An arginine flanked by two glycines marked a loop at one end of the binding site on acetylornithine deacetylase from Salinigranum rubrum. From there the site ran across a helix to a patch of largely nonpolar strands and loops. Every structure and binding effect described here was computed, and however reasonable it may seem, none was measured.

Target sequence, possibly one domain of the enzyme: MIDFLRTLVSTPSVTGEEAAVQEHVVEKFGSLGLAPDVWEPDPDALRDHPGYFETTSYTRVGYEGRPNVAAVRAGAGEGRSLGFSGHVDVVPVDDDEWTYDPWGGEVDDGRLYGRGSADMKGGIAAFVHAVEMLDELGVELAGDLILQTTIEEEDGGVGGVLSALERGYQPDAAVVSEPWEVPNVGIASAGAM

Starting design, a 63-residue minibinder: DELLAVRGFYYYDDDDGNRRYYNAVYVYRRKGYIRIRFVYTRTDDDGRVYTTTLDVDLLLANN

This is the structural model for those sequences.
């Protein structure tokens, strides 16, 4: 459980440097028996979407080497699908003030320390653990689970969540586990009954 | 509801460890459904505790 969170936190993923952490996500999704899809956002494919705009980060560094990751845990095909979404980009540090290395993934007294653990690598670890728990329990669901880890949330999410929607990842409802000062959890439903 | 599993962890995302975060995931069995409960707890600088719970009910393949 905490080992995956340690891996995420100990892999710096400031804007433009998201590829390395996404490689760990790909490995983790593969360990769950999933076939991860890895892609870089394509602005030409996104440009006509009403939510599209050129983010500050895109203008500065583009999308080359900044992949999104998604995977589907197939259900029996009779139920509604659910998405779990989280972003891997994190705020940079000035590290003179940290007690523990912000990128060290240190665990002291059962507590993990590091930049991005609250926003939002902890939330990513939580929904990955939920899937692990279902697998360990032998749970078979009627509907699909769609797992996605995206870039660019700190800068508007165009290359991230919008790109995932354009890629075809459109669950019937979604959970976004982004615990800022107060956890930010949303459910979105398209074509819900 | 029958509780099947629970996992949780504490973490800190600040330089002195004063803001504490806790995530817990619970899995319950219900008739025909699995409930996944996400619990998010944060303690602020003043020691105030904030808890948010999200329940997601998912239809089992074998009703």
């Amino acid at each position: 459980m905490i080992d995956f969170l340690r891996t995420l936190v100990s892999t710096p993923s400031v804007t433009g440097e998201e590829a390395a952490v996404q490689e760990h996500v790909v490995e983790k999704f593969g360990s769950l028996g999933l076939a991860p899809d890895v892609w870089e956002p394509d602005p030409d494919a996104l440009r006509d979407h009403p939510g599209y705009f050129e983010t500050t980060s895109y203008t500065r560094v583009g999308y080359e080497g900044r992949p999104n990751v998604a995977a589907v845990r197939a259900g029996a095909g009779e139920g509604r699908s659910l998405g779990f979404s989280g972003h891997v980009d994190v705020v940079p540090v000035d590290d003179d003030e940290w007690t523990y290395d912000p990128w060290g993934g240190e665990v002291d007294d059962g507590r993990l320390y590091g930049r991005g653990s609250a926003d939002m690598k902890g939330g990513i670890a939580a929904f990955v653990h939920a899937v692990e728990m279902l697998d360990e329990l032998g749970v078979e669901l009627a509907g699909d689970l769609i797992l996605q880890t995206t870039i660019e949330e700190e800068d508007g999410g165009v290359g991230g969540v919008l790109s995932a929607l354009e890629r075809g990842y459109q669950p019937d409802a979604a959970v976004v586990s982004e615990p800022w000062e107060v956890p930010n959890v949303g459910i979105a439903s398209a074509g819900a009954m | 509801d029958e509780l099947l599993a629970v996992r949780g962890f504490y973490y800190y995302d600040d330089d002195d460890g004063n803001r504490r975060y806790y995530n817990a995931v619970y899995v319950y069995r219900r008739k025909g459904y699995i409930r996944i409960r996400f619990v998010y707890t944060r303690t602020d600088d003043d020691g105030r505790v904030y808890t948010t719970t999200l329940d997601v009910d998912l239809l089992l393949a074998n009703n």

The binder presented four strands to the target. Its first strand led into a loop lying against target Arg115, its middle strands covered the helix bearing target Ala126, Ala130 and Met133, and its fourth reached target Leu82 and Ala142. A script chose swaps in the binder, and each trial was compared with the incumbent, the best design up to that point.

Trial 1 combined Tyr10Ser and Asp15Ser, and predicted binding was improved. Asp15, in the binder's loop, had sat near the like charge of target Glu97. Serine removed that pairing, stayed against target Trp98 and added a backbone hydrogen bond with Thr99. On the first strand, Ser10 preserved the tyrosine's contacts with target Arg111 and Leu112. Relief of repulsion was a plausible cause, though neither swap was tested alone. Both entered the incumbent.

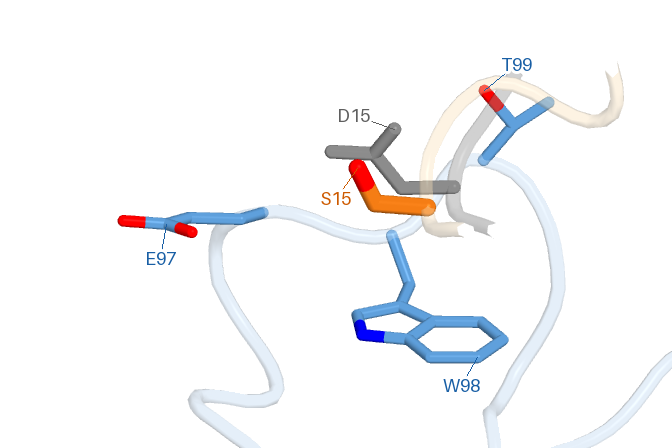
Asp15Ser beside target Glu97, Trp98 and Thr99, with the old side chain gray, the new one orange and target residues blue. Throughout, dashed lines are the polar contacts of just the one model drawn; the text counts only contacts that most of the models share.

Trial 2, Phe38Met with Leu58Phe, was disfavored by the calculation. From the third strand, Phe38 had rested on target Phe84, Ala126, Phe127 and Ala130, whereas methionine reached only Ala126 and Phe127. Phe58, on the fourth strand, added a contact with target Leu145, which may not have made up for losing the broad ring at 38.

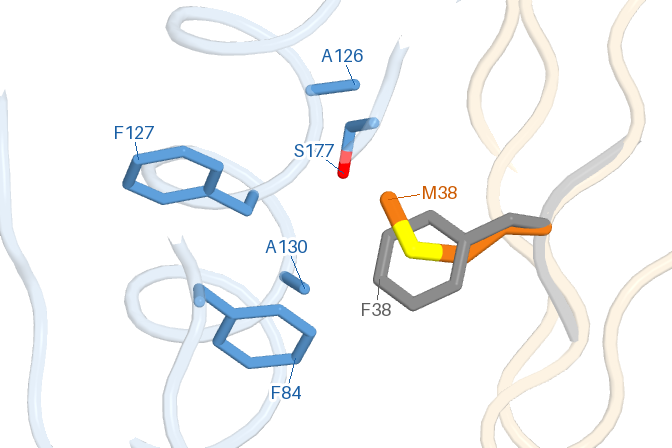
Phe38Met with target Phe84, Ala126, Phe127, Ala130 and Ser177.

Ser10Ala and Tyr40Phe came together in trial 3 and reduced predicted binding. Ala10 lost the backbone hydrogen bond to target Leu112. Phe40, on the third strand, could no longer hydrogen-bond to target Ser177, although it gained packing on Gly123, Ala126 and Pro179. The binder also shifted, pulling its Tyr11 off target Leu5 and Leu112, so the cost was hard to assign to either swap.

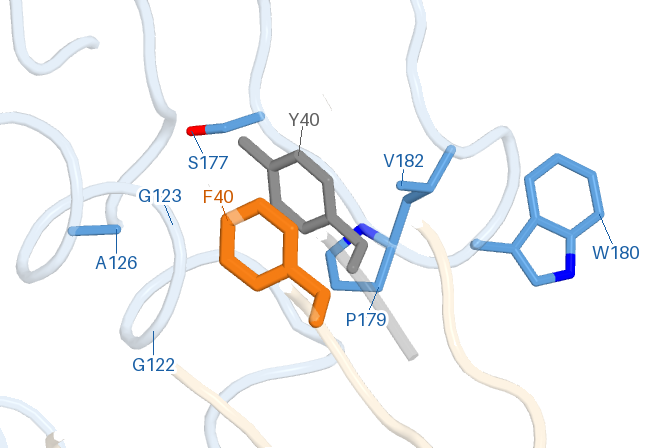
Tyr40Phe among target Gly123, Ala126, Ser177 and Pro179.

In trial 4, Asp13His and Phe38Leu reduced predicted binding. The binder's Asp13 had formed a salt bridge with target Arg115 and hydrogen bonds to the backbone of Gly116, Ser117 and Ala118. A small carboxylate suits such a run of backbone amides, and histidine retained only a hydrogen bond to Arg115 and packing on Ala118. Leu38, meanwhile, scarcely reached the target. Either loss could have mattered.

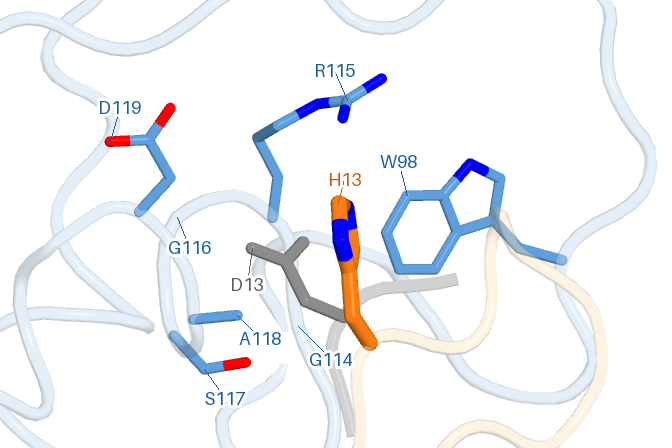
Asp13His at the target loop from Gly114 to Asp119.

Trial 5 introduced Leu58Ile and Leu59Ile, and predicted binding was sharply reduced. Local contacts did not explain this: residue 58 still touched target Leu82 and Leu141, and residue 59 still paired with the backbone of Ala142. However, the binder moved, and its Ser10 lost the hydrogen bond to target Leu112. Branching nearer the backbone may have altered how the fourth strand sat.

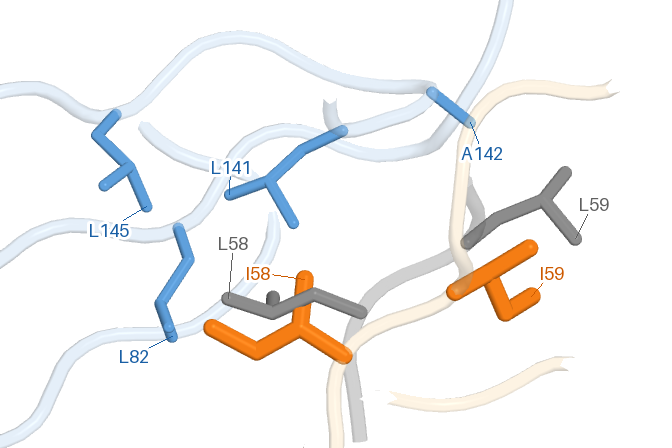
Leu58Ile and Leu59Ile with target Leu82, Leu141, Ala142 and Leu145.

The calculation disfavored Asp13Val with Tyr50Phe in trial 6. Valine, with neither charge nor side-chain hydrogen bonding, made no lasting contact with the target, and Phe50 on the fourth strand gave up the tyrosine's packing on target Trp180. The binder settled in a different position, as might be expected if Asp13 had anchored its loop.

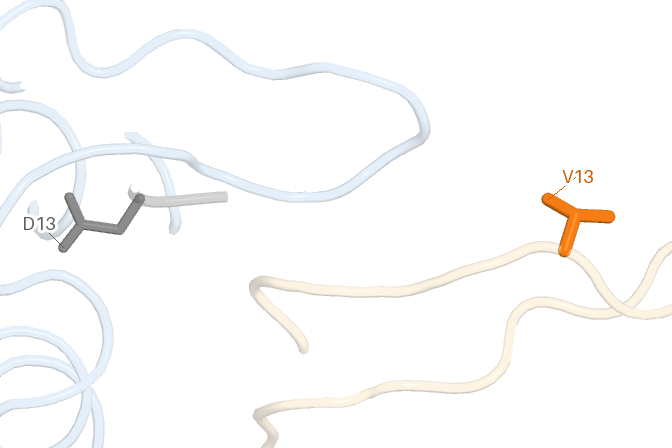
Asp13Val, with the old binder laid onto the new pose and no target residue near enough to draw.

With Arg7Tyr and Val25Trp, trial 7 showed a large reduction in predicted binding. Tyr7, on the first strand, lacked the arginine's salt bridge to target Glu136. On the second strand, Val25 had fitted against target Ala126, Ala130 and Met133; tryptophan left Ala130 and reached Met1 and His129, hydrogen-bonding to the latter. Its bulk may have crowded the helix, since binder Phe9 and Tyr11 also lost contacts.

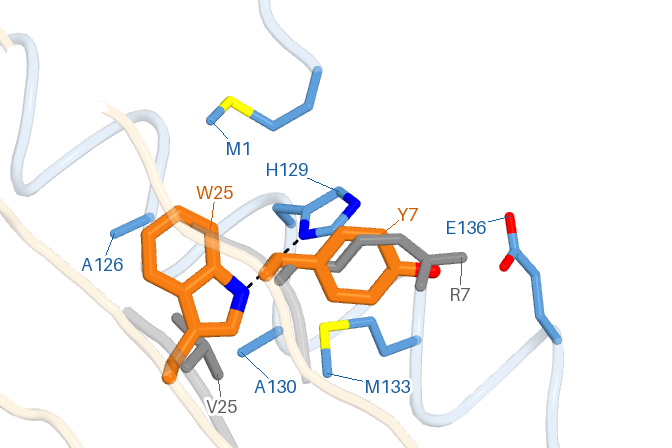
Val25Trp and Arg7Tyr near target Met1, Ala126, His129, Ala130, Met133 and Glu136.

Trial 8 paired Ala5Leu with Asp13Tyr and was disfavored by the calculation. The binder's new Leu5, on the first strand, packed on target Met133 and Leu137, which alanine had only grazed. Tyr13, however, lost the aspartate's entire network and merely brushed target Asp109. Like histidine and valine, tyrosine offered no carboxylate to the Arg115 loop, the likelier source of the loss.

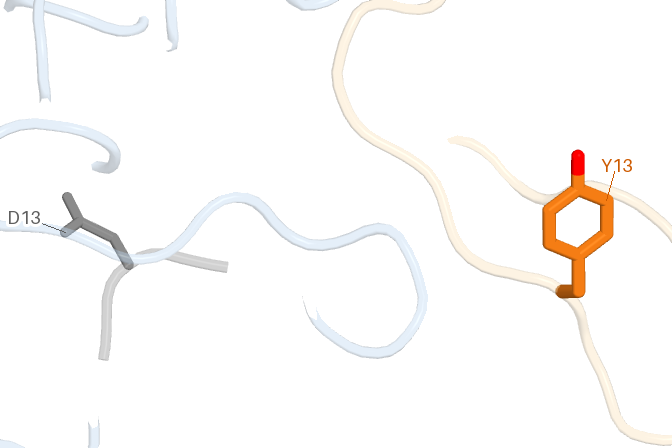
Asp13Tyr, with the old binder overlaid on the new pose and no target residue close enough to show.

Gly8Ser and Leu54Val, in trial 9, improved predicted binding. Ser8 on the first strand made only glancing contact with target Met1, where glycine had made none consistently. On the fourth strand, Val54 packed on target Ile187 in place of the leucine's Val175. These modest changes did not clearly explain the gain, though serine and valine generally suit strands better than the residues they replaced. Both were carried forward.

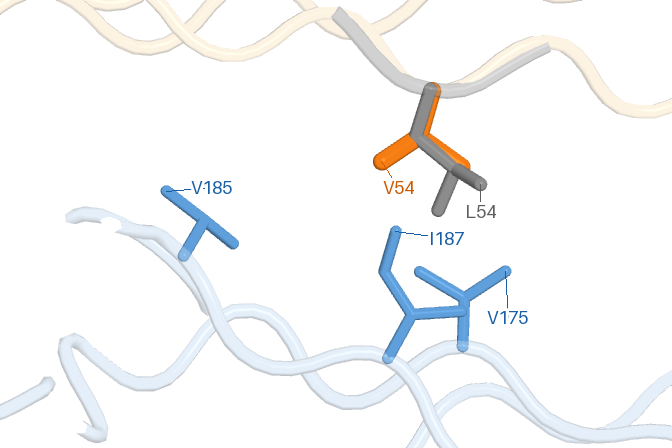
Leu54Val facing target Val175, Val185 and Ile187.

Trial 10 tested Ser10Leu with Asp14Lys, and predicted binding was greatly reduced. Leu10 kept the contacts with target Arg111 and Leu112, and loop residue 14 hardly touched the target before or after. Binder Ser15 did lose a backbone hydrogen bond with target Thr99. The charge reversal might have disturbed the loop, but the contacts fell short of explaining so large an effect.

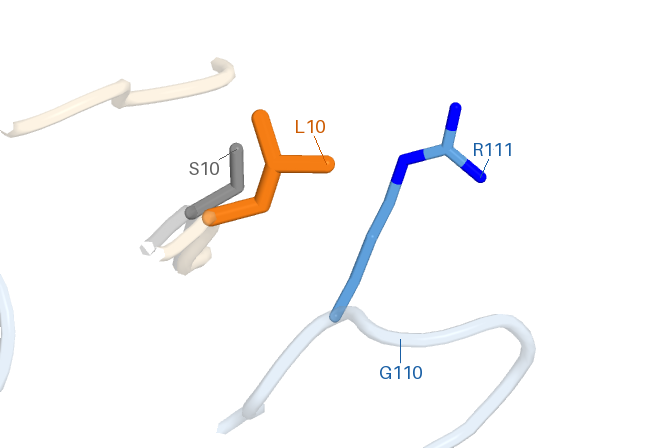
Ser10Leu beside target Gly110 and Arg111.

After Arg7Gly and Val56Thr in trial 11, predicted binding was essentially unchanged, and the incumbent stayed. Glycine gave up the salt bridge to target Glu136 and most packing on Met1 and Met133, while Thr56 on the fourth strand touched target Leu82 as valine had. The salt bridge thus appeared dispensable, which cast more suspicion on the tryptophan in trial 7.

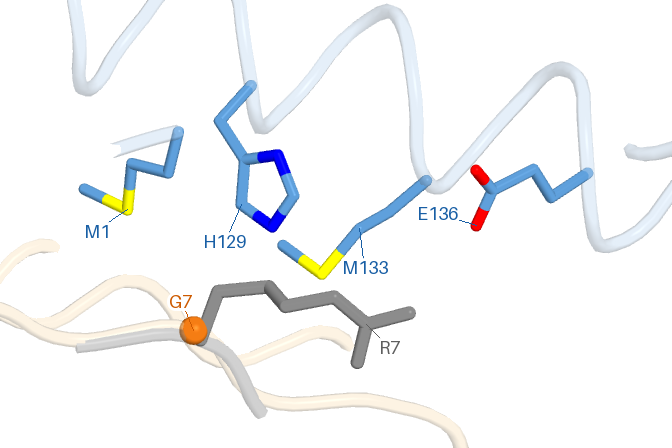
Arg7Gly with target Met1, His129, Met133 and Glu136.

Trial 12, Leu4Val with Thr52Tyr, likewise left predicted binding about the same. Val4, early in the first strand, still met target Leu137. Tyr52 on the fourth strand lay on target Val182 and Pro183, where threonine had made only faint contact with that loop. The extra packing brought no net benefit, and neither swap was kept.

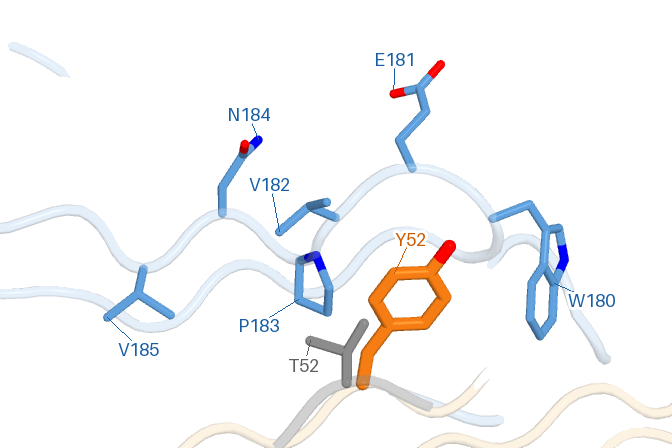
Thr52Tyr against the target segment from Trp180 to Val185.

The calculation neither favored nor disfavored Asn23Val with Tyr40Phe in trial 13. Val23, on the second strand, lost the asparagine's hydrogen bond to the backbone of target Gly122. Phe40 packed on target Ser177 and Pro179, where tyrosine had touched Pro179 and Val185. Either both swaps mattered little or their effects cancelled, and the incumbent stood.

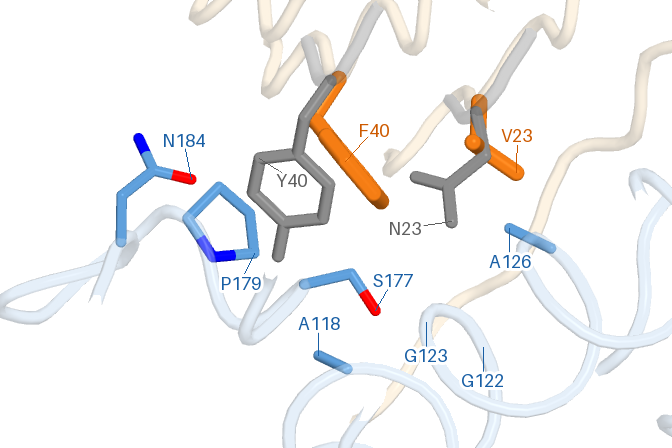
Tyr40Phe and Asn23Val near target Gly122, Ala126, Ser177 and Pro179.

In trial 14, Tyr11Phe and Tyr50His reduced predicted binding. Phe11, on the first strand, kept all the tyrosine's packing on target Leu5, Leu112, Ser117, Ala118 and Gly122. Residue 50 had no persistent target contact in either design. The hydroxyl at 11 may have mattered, but the contacts gave no explanation.

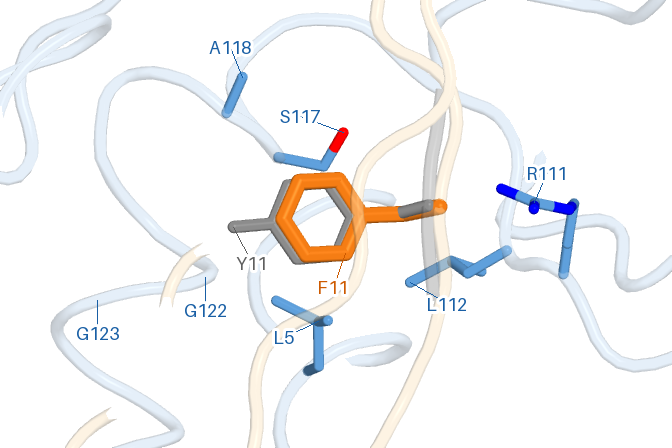
Tyr11Phe among target Leu5, Leu112, Ser117, Ala118 and Gly122.

Leu4Met and Tyr50Arg made up trial 15, in which predicted binding was effectively unchanged. Methionine touched target Leu137 just as leucine and valine had, suggesting that various nonpolar side chains could serve there. Arg50 found no regular partner on the target. The incumbent was retained.

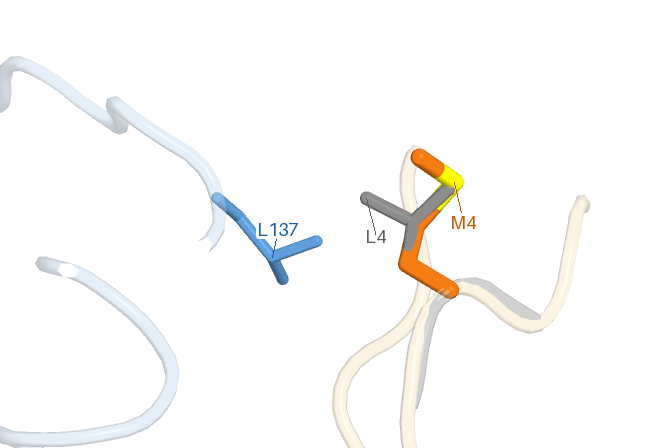
Leu4Met next to target Leu137.

Trial 16 joined Arg7Leu to Phe38Leu and was strongly disfavored by the calculation. Leu7 packed on target Met1, His129 and Met133 without the salt bridge. Leu38 again lost the ring's packing on target Phe84, Ala126, Phe127 and Ala130, and binder Asn23 lost its hydrogen bond to Gly122. Because glycine had been tolerated at 7, position 38 was the stronger suspect, although leucine at 7 could have contributed.

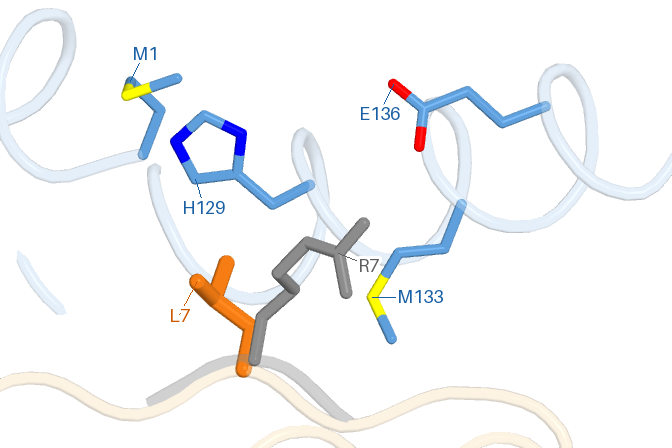
Arg7Leu with target Met1, His129, Met133 and Glu136.

With Tyr12Val and Tyr40Phe, trial 17 improved predicted binding. Val12, in the binder's loop, lost the side-chain hydrogen bond to target Arg111 but kept packing on Arg111 and Tyr113 and backbone hydrogen bonds with Leu112, Gly114 and Ser117. Phe40 added target Ser177 and Val182 to its contacts with Pro179 and Val185. That mostly nonpolar patch plausibly suited a plain ring, yet Tyr40Phe had also appeared in reduced and unchanged designs, so credit belonged to the pair. Both joined the incumbent.

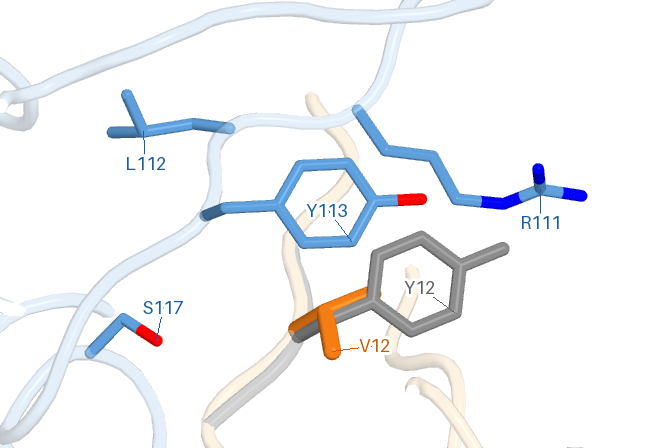
Tyr12Val with target Arg111, Leu112, Tyr113 and Ser117.

Trial 18 brought Ala5Leu and Asn62Gln, and predicted binding was about unchanged. Binder Leu5 again packed on target Met133 and Leu137, but binder Phe40 and Thr52 lost contact with target Val185, perhaps offsetting the gain. Residue 62, in the tail, stayed clear of the target. Neither swap was kept, and the result supported Asp13Tyr as the harmful swap in trial 8.

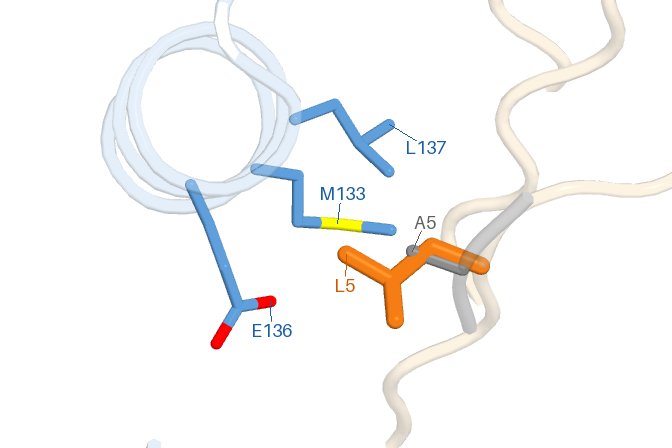
Ala5Leu beside target Met133, Glu136 and Leu137.

The best design overall came from trial 17 and carried Gly8Ser, Tyr10Ser, Tyr12Val, Asp15Ser, Tyr40Phe and Leu54Val. Its predicted binding was greatly improved over the start, and its interface was modelled with confidence.

Final design: DELLAVRSFSYVDDSDGNRRYYNAVYVYRRKGYIRIRFVFTRTDDDGRVYTTTVDVDLLLANN

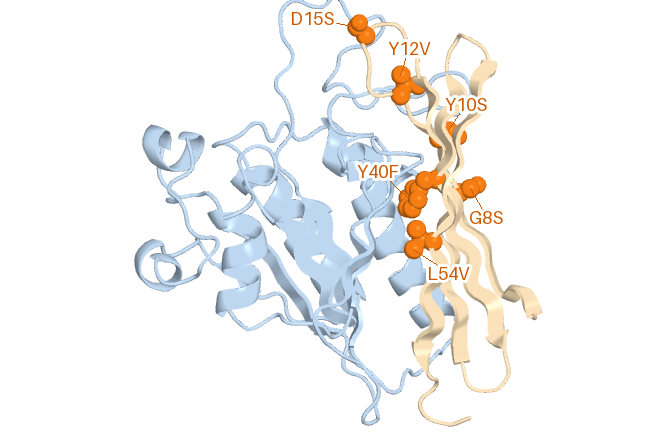
The whole final complex, with the target pale blue, the binder pale orange and side chains that differ from the start as orange spheres.

At the target's Arg115 loop, the predictions favored aspartate at binder position 13, pairing with the arginine and accepting hydrogen bonds from the following backbone. Every design that replaced it was disfavored. Positions 10 and 12 bound largely through their backbones and did not need aromatic rings, with serine and valine serving in the best design. The calculation also preferred designs with tyrosine at 11 and neutral serine at 15, near target Glu97.

Across the nonpolar surface, the predictions favored phenylalanine at 38 against target Phe84 and Phe127, compact valine at 25 against the helix, phenylalanine at 40 beside Pro179, valine at 54 near Ile187, and leucines at 58 and 59 by Leu141 and Ala142. Positions 4, 5 and 52 tolerated changes in size, and the salt bridge from 7 seemed optional.

Since swaps came in pairs, these preferences remained inferences. Within that limit, the predictions argued against losing the carboxylate at 13 or the ring at 38, placing tryptophan at 25, putting isoleucine at both 58 and 59, or combining leucine at 10 with lysine at 14.